# Mutating a minibinder against a Rhodobacterales protein

The target is the NADH:ubiquinone oxidoreductase intermediate-associated protein 30 domain-containing protein from Rhodobacterales.

Target sequence: MPVTLKSLLTIAMLLSATLSARGEPMLPETFSNHPETRWRVFTDTVMGGVSTGQLSFEREGATHFARLRGKVSTKNRGGFIQMQMKLDAPPEGARGVRIVMRGNDEDYFVHLRSRTMLLPWQYYQARFHATAGWTEVKLPFAAFTPSGGMLRAEPRAKDLKSIGVVAYGKEYDALIDVKEIGFY

Starting binder: QKNYEKIEKKFGKNIVSYLKALKEEIEKAGDKGLIKLLKNDFKDYLRNKLGYSEDEIEEIMSLV

A model of the two together, with the target as the first chain:
């Protein structure tokens, strides 16, 4: 029997639902549909630093993206600019972070925080390099390092509560565009 | 209270906020081993991420 258009649409919906039920990665953030309600920007000024940072949501043709830009300063024990999103649900079954970005040929970091963390300064992080062209980077959870010895060696997908993109660690101009970020 | 004001002026309001969070977890812990881990985690953060000296860390930690 030939597959009808209704049957194809039903099968696609069921496949999407079953992948979600098996703990597939969260729907990737694509920065369409009011991303400003999900993402916040903050800097080391919360700790007395003087870094400046801006988060904007841009479009080039059909491509939506977030732009994180600013000046990272290590003055006053600072040195970071971050965009962060709370996760509605942990990405159960995920094996890592997937990000599609471009930048100014500098290094950046993904930060992950878990609901099992007792202290507000705790995180996992992984480094990546942002070249000028749109590039996909996959960061397996094994590539993340804990902020301190209290944490598990690597993050567990079921515990994750937030994901962030961070410009950090030296004096430099930050410029990174992110068109997709999520888990895989 | 007076000691928190000194720390805030010297090290910033977020260091005080972190000290209060640490103190709350220490009170919940009740276990000396966990208390030591909590304190060491904060000291490592101050040293390795914020670049404070050992004397500055000792001063900050004097409230816990």
């Amino acid at each position: 029997m030939p597959v009808t258009l209704k049957s194809l649409l039903t099968i696609a919906m069921l496949l999407s639902a079953t992948l979600s039920a098996r703990g597939e990665p969260m729907l990737p953030e694509t920065f369409s549909n009011h991303p400003e309600t999900r993402w916040r920007v903050f800097t080391d000024t919360v700790m007395g630093g003087v870094s400046t940072g801006q988060l904007s949501f841009e479009r080039e043709g059909a491509t939506h993206f977030a732009r994180l830009r600013g000046k990272v300063s290590t003055k006053n024990r600072g040195g970071f600019i971050q965009m962060q999103m709370k996760l509605d649900a942990p990405p159960e079954g995920a094996r890592g972070v997937r990000i599609v970005m471009r930048g100014n040929d500098e290094d950046y970091f993904v930060h992950l925080r878990s609901r099992t963390m007792l202290l507000p300064w705790q995180y996992y992080q992984a480094r990546f390099h942002a070249t000028a062209g749109w590039t996909e980077v996959k960061l397996p959870f094994a590539a993340f390092t804990p902020s301190g010895g209290m944490l598990r060696a690597e993050p567990r997908a079921k515990d994750l509560k937030s994901i962030g993109v961070v410009a950090y660690g030296k004096e430099y101009d930050a410029l990174i565009d992110v068109k997709e970020i999520g888990f895989y | 209270q007076k000691n928190y004001e000194k720390i805030e002026k010297k090290f910033g309001k977020n260091i005080v906020s972190y000290l209060k969070a640490l103190k709350e977890e220490i009170e919940k812990a009740g276990d000396k081993g966990l208390i030591k881990l909590l304190k060491n985690d904060f000291k490592d953060y101050l040293r390795n991420k914020l670049g404070y000296s050992e004397d500055e860390i000792e001063e900050i930690m004097s409230l816990v």

Every structure and every change in binding described here is a computed prediction, not a measurement.

## 1. What do D41S and L50S do together?

Prediction: Predicted affinity decreases sharply, and the mutant cannot be placed reliably on the target. In the parent, binder D41 hydrogen-bonds to target W121 and Q122 and touches M150, while binder L50 rests against target M47. Serine is probably too short to preserve these contacts, though this pair cannot show which mutation matters more.

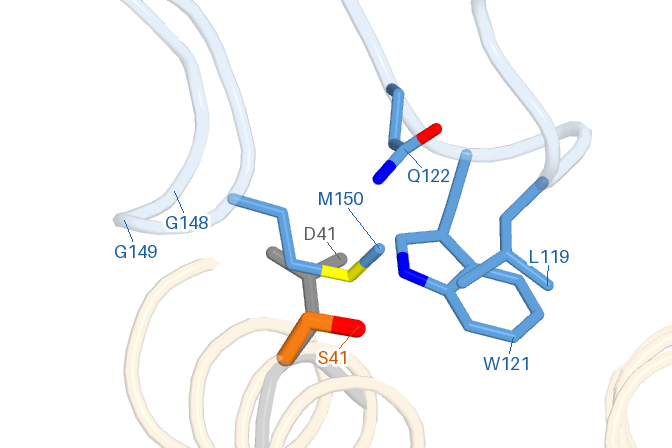
D41S overlaid on the parent's pose, with the old side chain gray, the new one orange, and target L119, W121, Q122, G148, G149 and M150 blue. Here and below, any dashes link polar atoms that lie close in one sampled model; only those that persist from model to model count as bonds in the text.

## 2. How does D44E fare?

Prediction: Expected binding is about the same, so the parent stays. Binder D44 has no consistent partner, whereas glutamate, one carbon longer, hydrogen-bonds to the backbone of target G149. The added bond brings no clear benefit here.

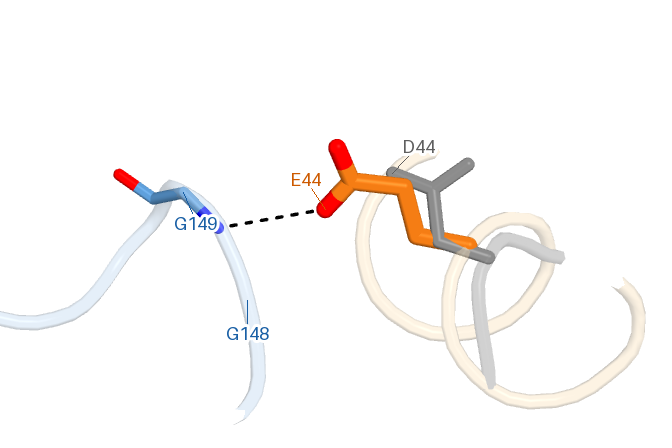
D44E beside target G148 and G149.

## 3. What happens with Y18N?

Prediction: Predicted affinity increases, and this mutant becomes the parent. Binder Y18 lies against target P120 and W121, while asparagine touches only W121. Elsewhere, binder D41 gains contact with target L119, and binder N14 and E25 lose target V46 and L119, respectively. The contacts alone do not explain the gain; a smaller side chain may let the binder settle better against this loop.

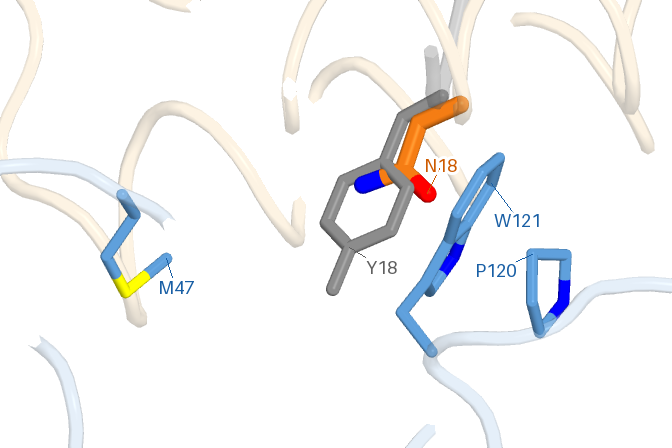
Y18N with target M47, P120 and W121.

## 4. What is the effect of L50F?

Prediction: The mutant is expected to be a weaker binder. Binder L50 touches target M47 and makes a backbone hydrogen bond to target R77. Phenylalanine keeps both and also leans on R77, so no lost contact accounts for the decline. The rigid ring may fit this space less comfortably.

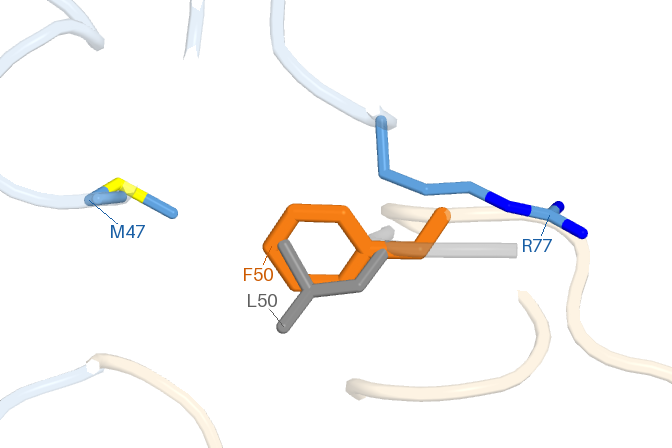
L50F with target M47 and R77.

## 5. What follows from N14D with L22E?

Prediction: A large decrease in affinity is predicted, with no dependable bound arrangement. In the parent, binder N14 touches target M47 and binder L22 lies near target W121. Both mutations put negative charge beside largely nonpolar groups, which is probably costly, but their effects cannot be separated.

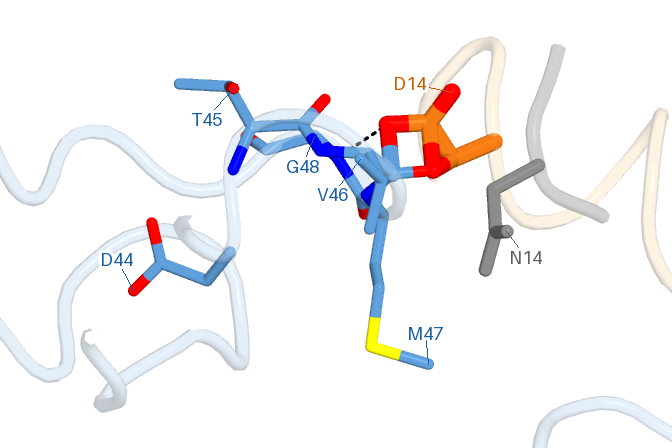
N14D near target D44, T45, V46, M47 and G48.

## 6. How do K49Q and L50E compare with the parent?

Prediction: Modelled affinity is essentially unchanged, and neither mutation is carried forward. Binder K49 hydrogen-bonds to target Y123; glutamine instead rests against that ring and bonds to the backbone of target W121. Binder E50 gives up leucine's contact with target M47 but retains the backbone bond to target R77. The mutations could each be neutral or could offset one another.

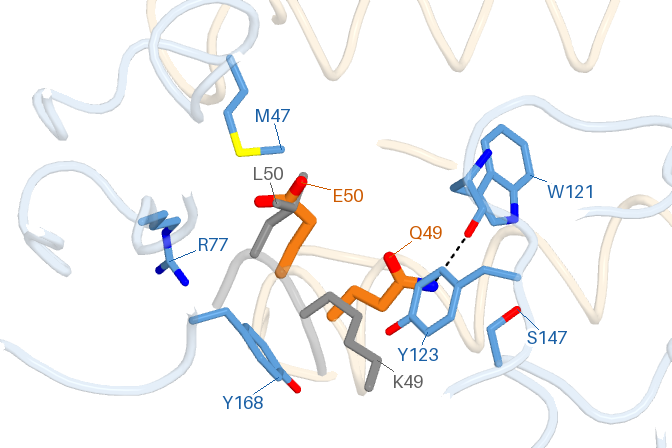
K49Q and L50E among target M47, R77, W121, Y123, S147 and Y168.

## 7. What do N18T and L50W do?

Prediction: This is expected to be a much weaker binder, and its position on the target is uncertain. The parent uses N18 against target W121, and L50 against target M47 and R77. Crowding by tryptophan would agree with the L50F result, although the branched threonine may also contribute.

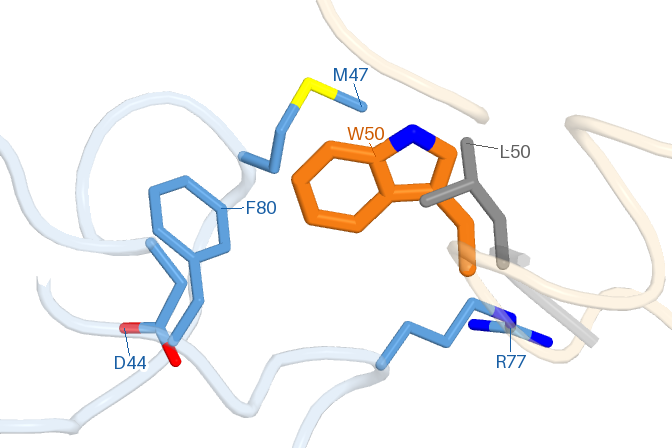
L50W with target D44, M47, R77 and F80.

## 8. How does N18W fare?

Prediction: Computed affinity decreases steeply, and no credible complex emerges. Binder N18 sits against target W121, where a second tryptophan may not fit. Asparagine, tyrosine and tryptophan fare progressively worse at this position, suggesting limited room.

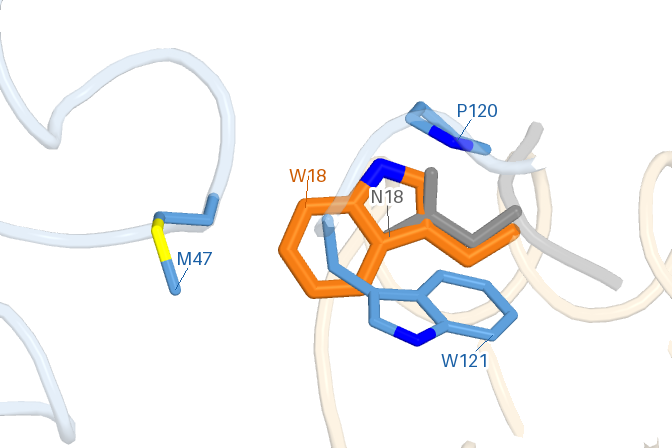
N18W beside target M47, P120 and W121.

## 9. What happens with Y52D and E56L?

Prediction: Far weaker binding is expected, without a well-defined complex. Both binder residues engage target R77 in the parent, Y52 by packing and E56 through a salt bridge. An aromatic ring and a carboxylate are natural partners for arginine, and removing both probably loosens the hold on it. Their individual importance remains unknown.

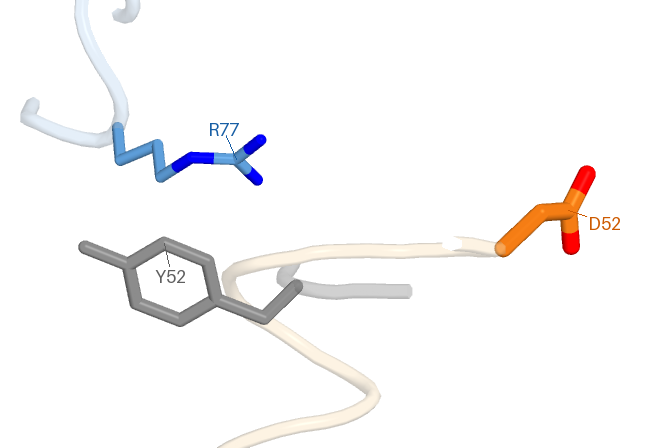
Y52D overlaid on the parent's pose, next to target R77.

## 10. What does D41S do alone?

Prediction: Predicted affinity decreases greatly, and the binder's placement becomes unreliable. In this parent, binder D41 hydrogen-bonds to target W121 while touching L119 and M150. Serine lacks aspartate's reach and charge, both of which may matter here. This mutation could by itself account for the outcome of mutant 1.

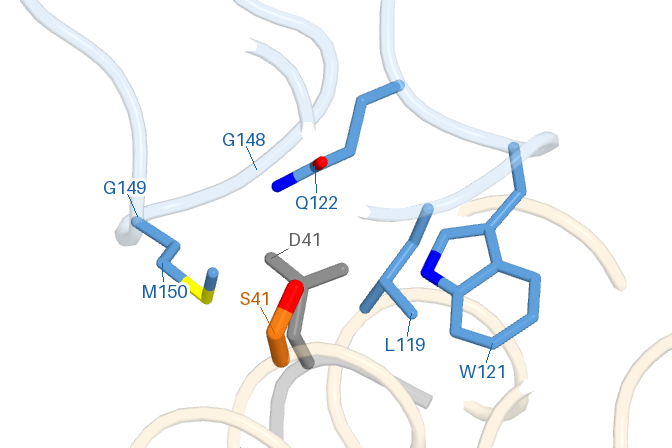
D41S among target L119, W121, Q122, G148, G149 and M150.

## 11. What is the effect of N14G with L50Q?

Prediction: The mutant is expected to be a stronger binder and becomes the parent, keeping Y18N. Binder N14 touches target M47, whereas glycine forms a backbone-to-backbone hydrogen bond with target V46, perhaps because it can approach more closely. Binder Q50 loses target M47 but keeps the backbone bond to R77. Binder I15 now meets target M47, and binder E25 regains target L119. Neither mutation can be credited alone.

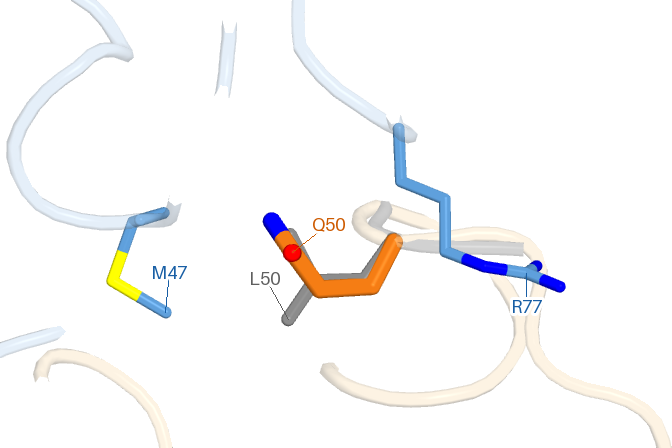
L50Q with target M47 and R77.

## 12. How do L22G and K49T fare?

Prediction: Affinity is predicted to decrease sharply, leaving no trustworthy model of the complex. Binder L22 only grazes target L119 and W121, but glycine could destabilize its helix. Threonine is probably too short to reproduce the hydrogen bond from binder K49 to target Y123. Either mutation or both could be responsible.

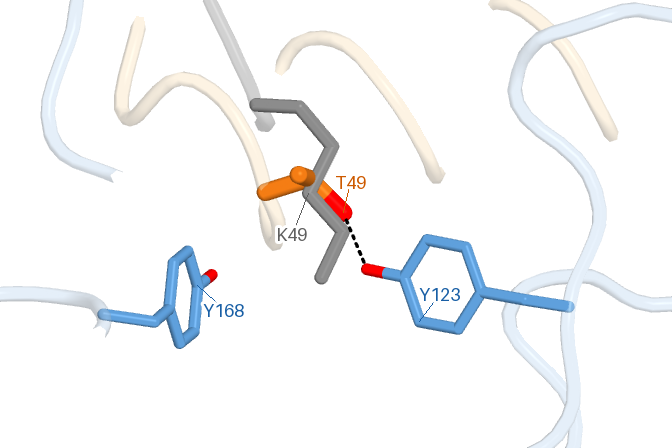
K49T near target Y123 and Y168.

## 13. What about F42V with K49T?

Prediction: A much weaker binder is expected, with its docking unresolved. In the parent, binder F42 presses against target W121 and binder K49 bonds to target Y123. Valine and threonine are shorter and branch near the backbone, which suits helices poorly. K49T is shared with the previous mutant, but neither pair isolates its effect.

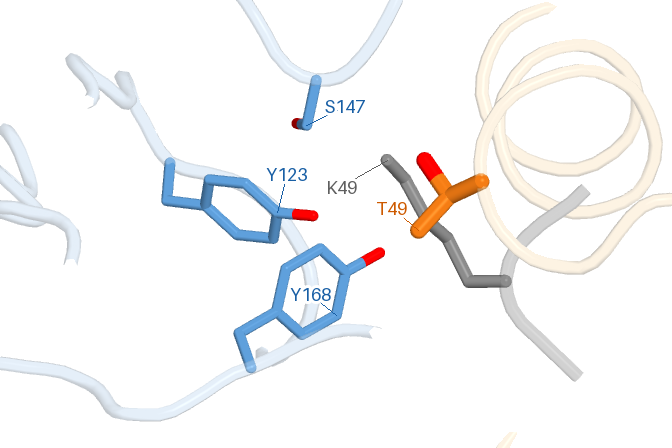
K49T with target Y123, S147 and Y168.

## 14. What follows from I15H and E25D?

Prediction: Modelled affinity decreases by a wide margin, and no convincing bound structure appears. Binder I15 contacts target M47 in the parent, while binder E25 lies along target L118 and L119. Histidine is more polar than isoleucine and aspartate is shorter than glutamate, so either could spoil packing on these greasy side chains.

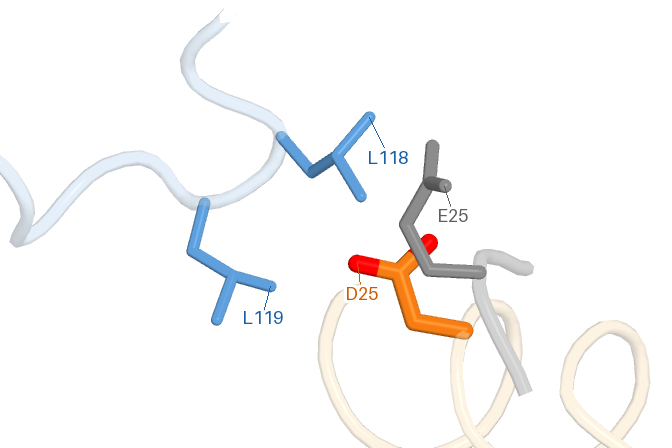
E25D beside target L118 and L119.

## 15. What do D44E and K49Q do together?

Prediction: Predicted affinity increases, and both mutations join the parent. Binder E44 hydrogen-bonds to the backbone of target G149, where aspartate has no lasting contact. Binder Q49 trades lysine's bond to target Y123 for packing against it and a bond to the backbone of target W121. Binder D41 gains packing against target Q122, while binder I15 loses target M47.

Each mutation appears earlier in a mutant with no clear effect. The two bonds to the target's backbone may help jointly, or the intervening mutations may make them more useful.

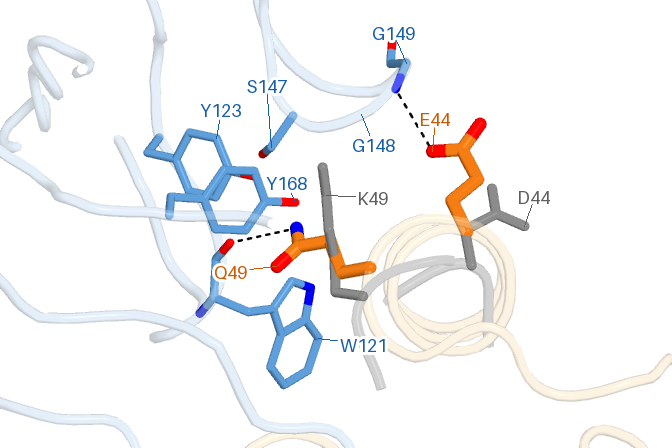
K49Q and D44E with target W121, Y123, S147, G148, G149 and Y168.

## 16. What happens with L34M and F42L?

Prediction: Expected affinity decreases, so the parent stays. Binder L34 brushes target L118 and M150, and methionine brushes only M150. Binder L42 still meets target W121, though perhaps less snugly than an aromatic ring does. Binder Q49 also switches to a hydrogen bond with target Y123, losing its packing there and its bond to the W121 backbone. The decline cannot be assigned to one mutation.

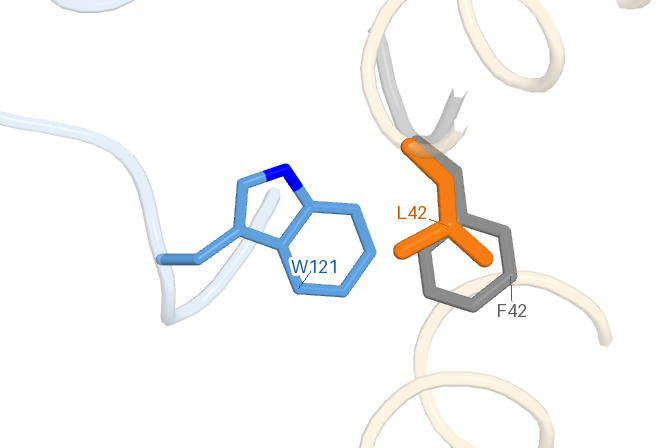
F42L against target W121.

## Which design comes out best?

Mutant 15 does, carrying N14G, Y18N, D44E, K49Q and L50Q. It is expected to be a far stronger binder than the starting design, and its interface is modelled with confidence.

Final binder: QKNYEKIEKKFGKGIVSNLKALKEEIEKAGDKGLIKLLKNDFKEYLRNQQGYSEDEIEEIMSLV

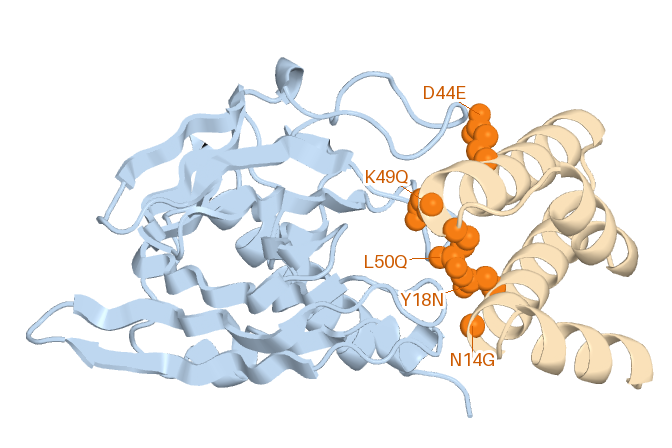
The final complex, with the target pale blue, the binder pale orange and the side chains that differ from the start as orange spheres.

## What does this target want from a binder?

The predictions favor a binder that surrounds target W121, here with N18, aromatic F42 and Y45, and hydrogen-bonding D41. Single mutations give the clearest support for aspartate at binder position 41 and a compact asparagine at 18. Nearby, binder A21, E25, L37 and L38 cover the nonpolar patch of target L118, L119, P120 and M150.

Polar side chains that reach the target's loop backbone, binder E44 and Q49, are favored as a pair, as is G14 with Q50. Target R77 is held by the binder's backbone at positions 50 and 51 and by Y52.

The predictions disfavor serine at binder position 41 and bulky aromatics at 18 or 50. Less certainly, because the evidence comes from paired mutations, they also disfavor acids at 14 and 22, glycine at 22, smaller side chains at 42, threonine at 49, I15H with E25D, and replacing Y52 and E56 together.